The target is a cysteine-rich CPCC domain-containing protein from Pseudomonas, possibly a single domain of it.

Target sequence: MILCIHCQVPPELRRQPDGDLVMWICPVCNNRGEATPSEARALSSWQLVNDADLPPHTCRAKTPPRFFISAAKWGSRCAGCDFVDHGYATIEGARAGWARATR

Starting nanobody, numbered sequentially along the chain: EVQLVESGGGLVQPGGSLRLSCAASDYPLSTLYVGWYRQAPGKGREFVAAITVSGTLHYADSVKGRFTISRDNSKNTVYLQMNSLRAEDTAVYYCAAILPGPYPKKYWGQGTQVTVSS

Folding the sequences together gives this model.
């Protein structure tokens, strides 16, 4: 099981109360994958947001991306500065946006 | 600032047991995620076990069924009971406490040596 990249702790699998959706979430910082009916996708999306191979931000802090969802869209932010890139339908989109912003 | 002190390490034969302690004097551990990590010579630090604020327990697959994590809030101490020890468990064991939140702060103890050898 891939640990939360920010906390180095195991994630927890959470099921929404009234539905089929599951997600992996860090119990410490709420870093999370996609809420989805597919357990395979829940796991793969968790791996995508905890990918140590993504380049760090170009600011002086050089932190890995912190992915988030807001208003049903994915985004990324830097923990060390005010950078935010939001508006993506998928985690893969937000990852590509982060990669473009860190070049 | 959270200061953590590990104790209980030592030399033990294979199949033996040890109990590690992680005590804090200046912050309630019941409000923190508390975990044990270990580092063998020439290897990176790896996750062993943890207890969350809510009391959920996590274990690495390599220690499941042999190690037990627990918390005693009256002593502000987290324990790792290690049974059926193997040579591969030889490492420096570190306690970590993490303040939950969007930008969590992690605090480490100085470590305690566990050596499993005949």

Nothing here is measured in a lab: the structures and the effect of every swap are computed predictions.

Trial 1. K106Y, in the binder's CDR3, seems to diminish predicted affinity. Lys106 hydrogen-bonds to the backbone of target Cys7, and the tyrosine variant has no reliably modelled binding position. A flexible lysine may reach that backbone in a way a stiff ring cannot in this version of the loop. The starting design remains the incumbent.

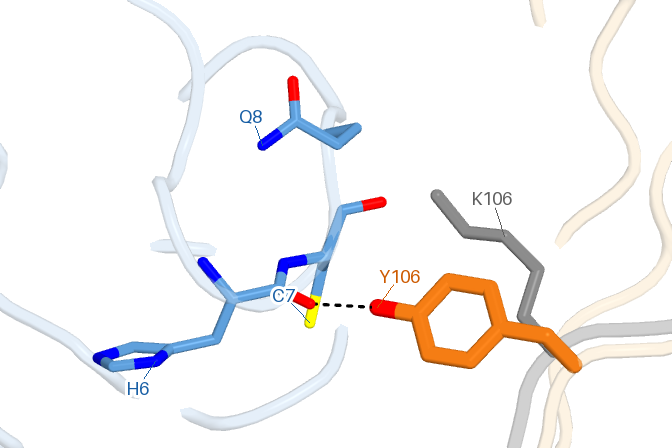
K106Y beside target His6, Cys7 and Gln8, with the old side chain in gray, the new one in orange and target residues in blue. Here and below, any dashes link polar atoms that lie close in one sampled model; the discussion ignores those that don't recur across predictions.

Trial 2. Predicted binding strength for the G101F variant is far lower than for the incumbent. Gly101, in CDR3, makes a backbone-to-backbone hydrogen bond with target Val28, and with phenylalanine the complex becomes uncertain. Having no side chain probably lets glycine bring the main chain close enough for that bond. The swap is dropped.

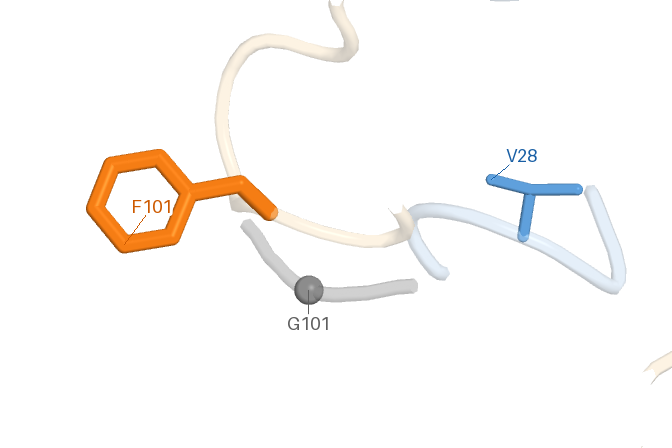
G101F near target Val28.

Trial 3. With Y33S and H58Y together, the modelled association with the target deteriorates sharply. Tyr33 in CDR1 rests against target Val9, Pro27 and Val28, while His58 in CDR2 touches target Pro10 and Glu12 and hydrogen-bonds to the latter. The variant cannot be placed with confidence. Serine gives up a broad packing surface and tyrosine alters a polar contact, but their effects cannot be separated. Neither is kept.

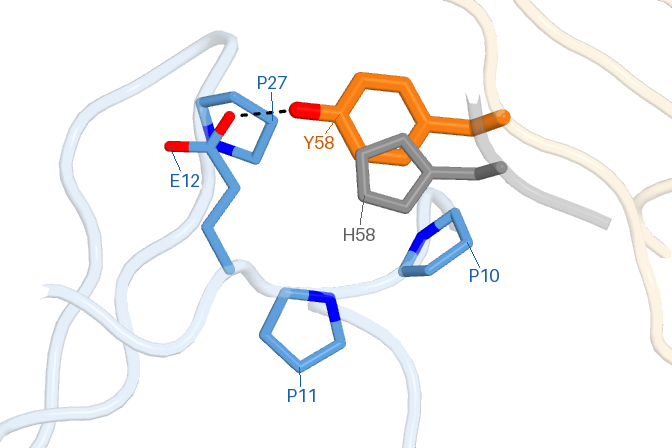
H58Y with target Pro10, Pro11, Glu12 and Pro27.

Trial 4. The affinity prediction for Y103F comes back down. Tyr103 in CDR3 lies against target Ala79, and the phenylalanine variant yields no dependable docking. Only a hydroxyl is removed, and it has no hydrogen bond to the target in the model, so the contacts do not explain the loss. Tyr103 stays.

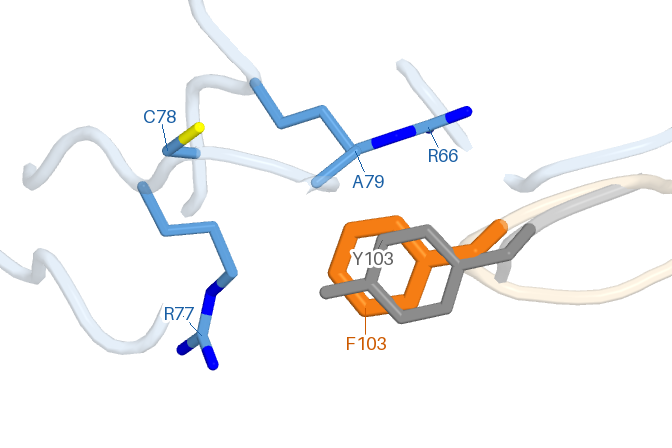
Y103F near target Arg66, Arg77, Cys78 and Ala79.

Trial 5. P102E with K106V seems to diminish predicted affinity greatly. These CDR3 residues each make a hydrogen bond, Pro102 through its backbone to target Arg66 and Lys106 to the backbone of target Cys7. How the variant would sit is unresolved. Glutamate might be expected to suit an arginine neighbor, but losing proline may loosen the loop, and valine has no side-chain donor. Either could be responsible, and both are discarded.

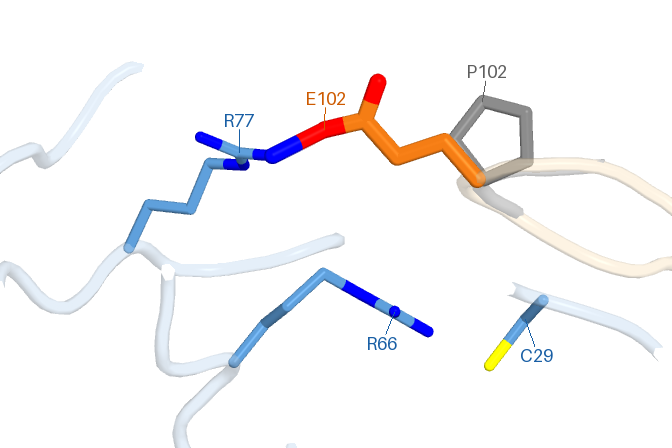
P102E near target Cys29, Arg66 and Arg77.

Trial 6. Computed binding strength for the T52S variant is higher than for the incumbent. Thr52 in CDR2 only grazes target Glu12 and Pro27, and serine keeps just the light touch on Glu12. Nearby, binder Thr56 now packs against Glu12. Removing a methyl group while keeping the hydroxyl may let CDR2 settle closer around this glutamate. The T52S design becomes the incumbent.

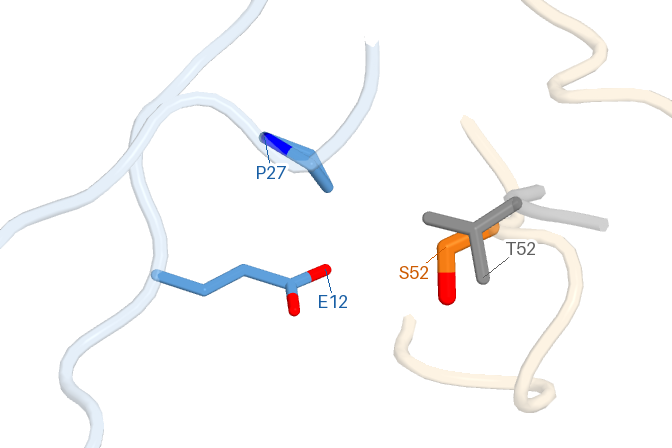
T52S with target Glu12 and Pro27.

Trial 7. With G101F, now on the Ser52 background, the predicted association again deteriorates severely. Gly101 still shares its backbone hydrogen bond with target Val28 in the incumbent, and the variant again has no trustworthy placement. The change in CDR2 apparently does nothing to make room for a ring in this part of CDR3. Glycine is retained.

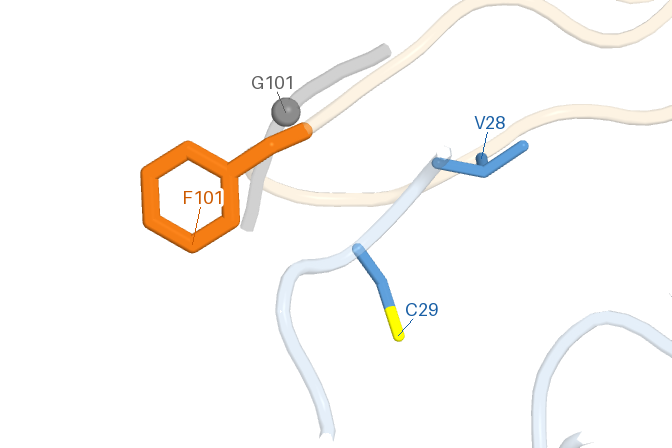
G101F near target Val28 and Cys29.

Trial 8. For I98F with K106Y, both in CDR3, predicted affinity is up. In the incumbent, Ile98 only brushes target Val9 and Val28, whereas Phe98 packs against both, plausibly because the larger ring fills space beside the two valines. Tyr106 trades lysine's backbone hydrogen bond for packing against target Cys7.

K106Y alone was unfavorable on the starting design, so its effect may depend on Phe98 or Ser52, or Phe98 may simply outweigh its cost. With no test of I98F alone, the gain belongs to the pair. Both swaps enter the incumbent.

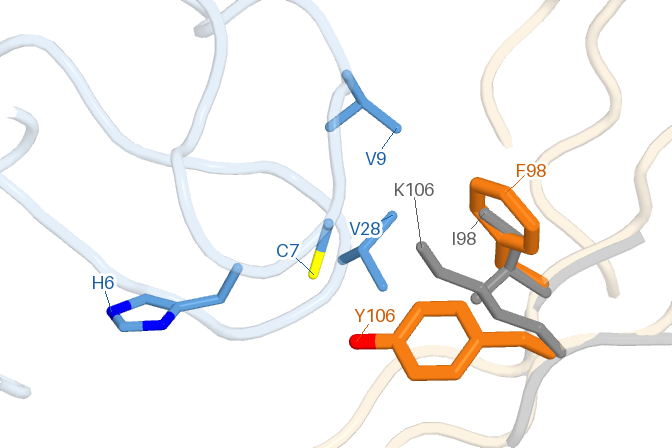
I98F and K106Y with target His6, Cys7, Val9 and Val28.

Trial 9. P100F seems to cut predicted affinity steeply. Pro100 in CDR3 sits against target Val28, and the phenylalanine variant has no well-defined binding mode. Proline offers a compact nonpolar surface and restrains the backbone just before Gly101. Phenylalanine is also nonpolar, so extra bulk or lost loop shape is the likelier problem. Pro100 stays.

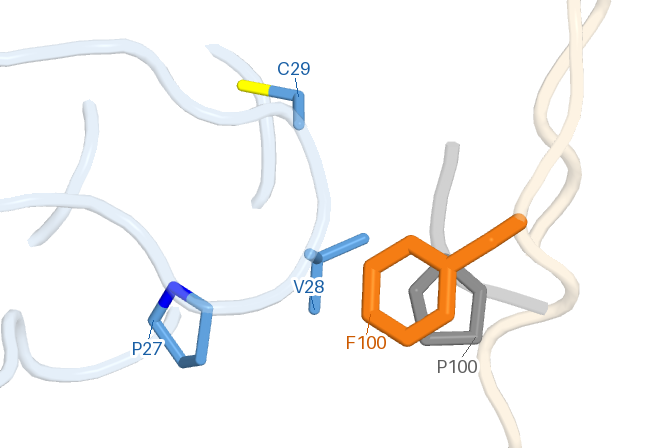
P100F, laid onto the earlier design's pose, near target Pro27, Val28 and Cys29.

Trial 10. Modelled binding strength for the H58L variant is lower than for the incumbent. His58 packs against target Pro10 and Glu12 and hydrogen-bonds to Glu12, while Leu58 keeps only faint contact with Pro10. The site seems to suit a small, flat, polar ring that can serve a proline and a carboxylate at once. Leucine is not carried forward.

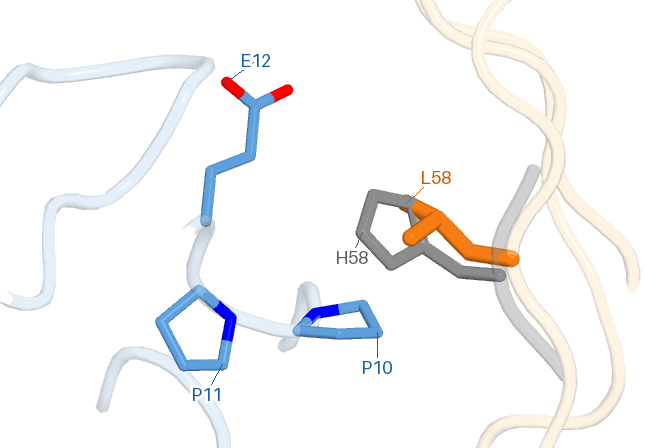
H58L with target Pro10, Pro11 and Glu12.

Trial 11. With Y33F, the computed association deteriorates greatly. Phe33 keeps the tyrosine's packing against target Val9, Pro27 and Val28 and even adds Pro10, so the contacts do not account for the drop. The hydroxyl is the only chemical difference and presumably matters, although no hydrogen bond from it to the target is seen. Touching more residues does not guarantee a better prediction, and Tyr33 is kept.

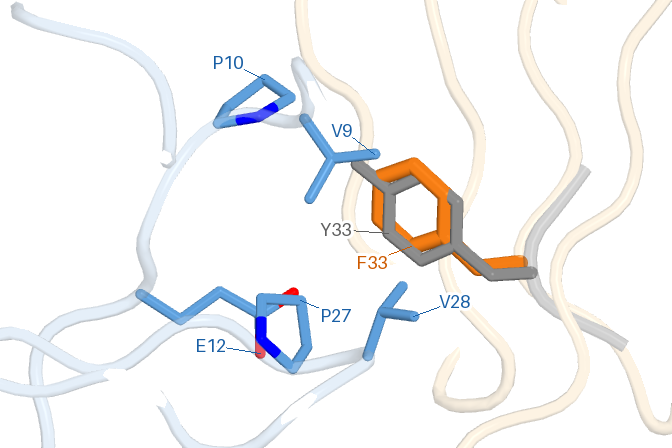
Y33F among target Val9, Pro10, Glu12, Pro27 and Val28.

Trial 12. The affinity prediction for S52D is far down. Ser52 lightly touches target Glu12, and the aspartate variant finds no convincing position on the target. Putting one carboxylate beside another probably causes repulsion, and aspartate also adds bulk where trimming threonine helped. The incumbent keeps serine.

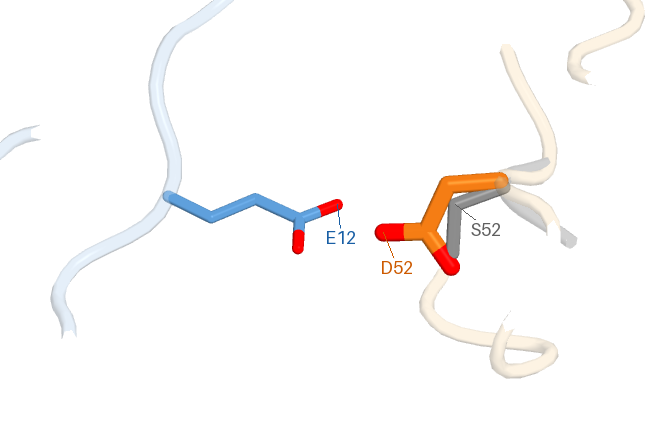
S52D, laid onto the earlier design's pose, beside target Glu12.

Trial 13. G101P seems to diminish predicted affinity drastically. The incumbent has the backbone hydrogen bond between Gly101 and target Val28, while the variant's arrangement is uncertain. Proline lacks an amide hydrogen and tightly restricts backbone angles. Taken with the phenylalanine results, this suggests the loop needs glycine's small size or its conformational freedom. The swap is dropped.

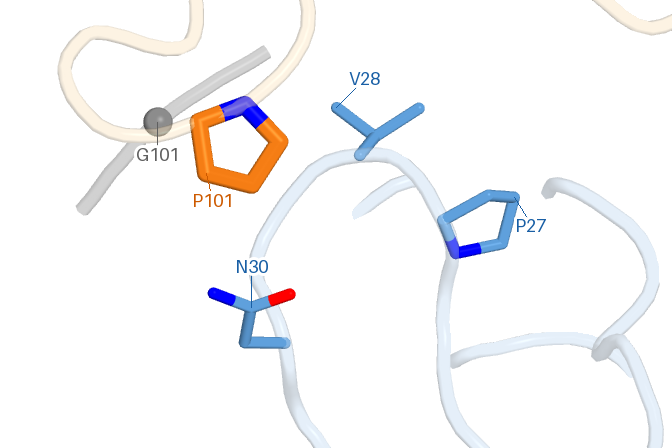
G101P near target Pro27, Val28 and Asn30.

Trial 14. Predicted binding strength for the H58E variant is far lower than for the incumbent. Histidine packs against target Pro10 and hydrogen-bonds to Glu12, and with glutamate no reliable complex emerges. Like leucine, glutamate removes the ring and its hydrogen-bond donor. It also brings a negative charge toward Glu12, which may explain why it fares worse. His58 stays.

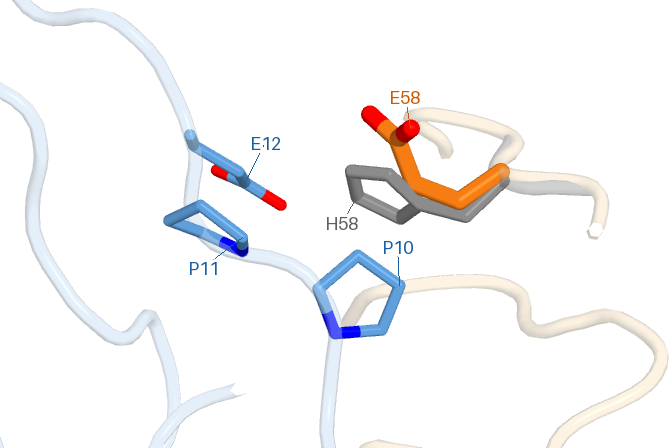
H58E, laid onto the earlier design's pose, with target Pro10, Pro11 and Glu12.

Trial 15. With F98Y, the modelled association deteriorates. Tyr98 packs against target Val9 and Val28 just as Phe98 does, so the contacts alone give no reason. One possibility is that the added hydroxyl is poorly accommodated beside two nonpolar side chains. Phenylalanine remains in the incumbent.

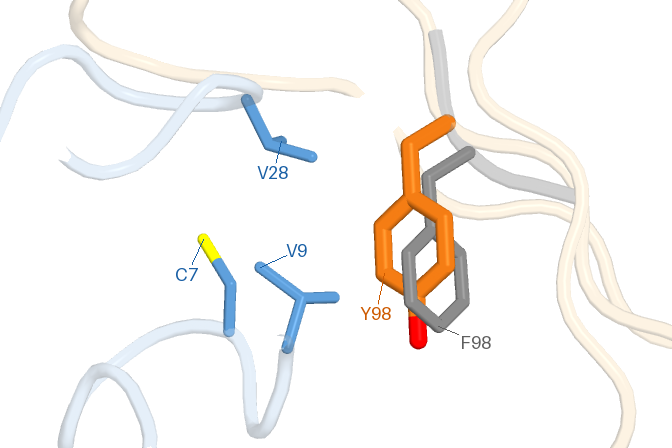
F98Y with target Cys7, Val9 and Val28.

Trial 16. For V34T, in CDR1, predicted affinity is up. Neither valine nor threonine makes steady contact with the target, so the effect is presumably indirect. Threonine has nearly the same shape, with a hydroxyl in place of a methyl, and might subtly adjust neighboring Tyr33 or the loops around it. In this model Ser52 hydrogen-bonds to target Glu12, though a link to the gain is unproven. The V34T design becomes the incumbent.

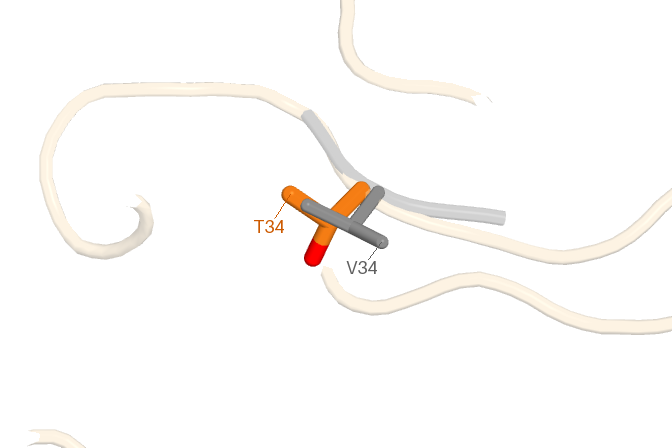
V34T, with no target residue close enough to be drawn.

Trial 17. S52K with T56R seems to lower predicted affinity heavily. In the incumbent's CDR2, Ser52 hydrogen-bonds to target Glu12 and Thr56 packs against it, while the double variant cannot be positioned with any certainty. Positive charges look complementary to glutamate, but these long side chains may crowd a site that small residues already fit. The loss cannot be assigned to either swap alone, and neither is kept.

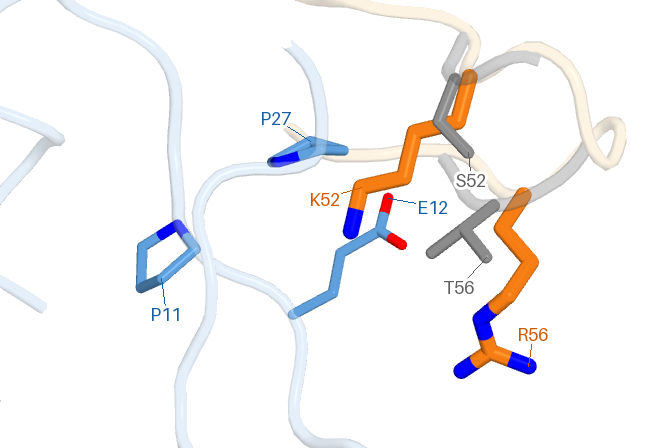
S52K and T56R, laid onto the earlier design's pose, near target Pro11, Glu12 and Pro27.

The best design overall is the one from trial 16, carrying V34T, T52S, I98F and K106Y. It is predicted to bind far better than the starting nanobody, with a confidently modelled interface.

Final sequence: EVQLVESGGGLVQPGGSLRLSCAASDYPLSTLYTGWYRQAPGKGREFVAAISVSGTLHYADSVKGRFTISRDNSKNTVYLQMNSLRAEDTAVYYCAAFLPGPYPKYYWGQGTQVTVSS

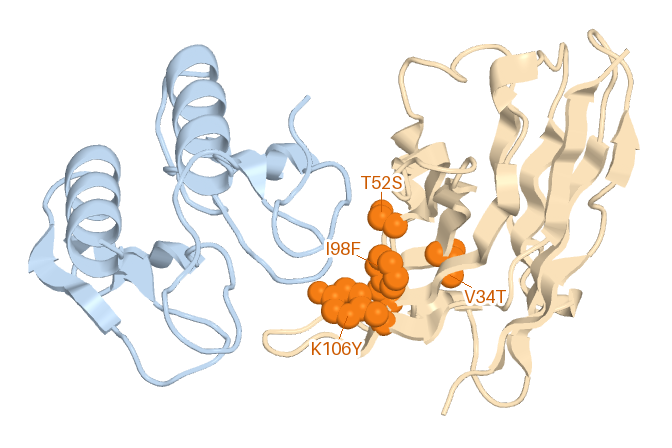
The whole final complex, with the target in pale blue, the binder in pale orange and the side chains that differ from the start as orange spheres.

The predictions favor a binder that covers the target's nonpolar loop residues Val9, Pro27 and Val28 with closely fitted rings. Binder position 33 prefers tyrosine to phenylalanine, while position 98 prefers phenylalanine to tyrosine, so each hydroxyl has to be judged in its own setting. Pro100 and Gly101 hold CDR3 against target Val28 through packing and a backbone hydrogen bond. Bulky rings are disfavored at both positions, as is proline at 101.

Around target Glu12, the predictions favor modestly sized polar residues on the binder: Ser52 and His58 for hydrogen bonds, and Thr56 for packing. Acidic side chains at 52 or 58 and leucine at 58 are best avoided, and the long basic pair at 52 and 56 also fares poorly.

Binder Tyr106 packs against target Cys7, but is supported only in company with Phe98 and Ser52. Thr34 is favored without steady target contact, and Tyr103 is preferred to phenylalanine in the starting design. The remaining contacts were never varied: binder Pro104 lies against target Val28 and Cys29, and in the framework, Tyr37 hydrogen-bonds to the backbone of target Gln8 while Phe47 rests on target Pro10.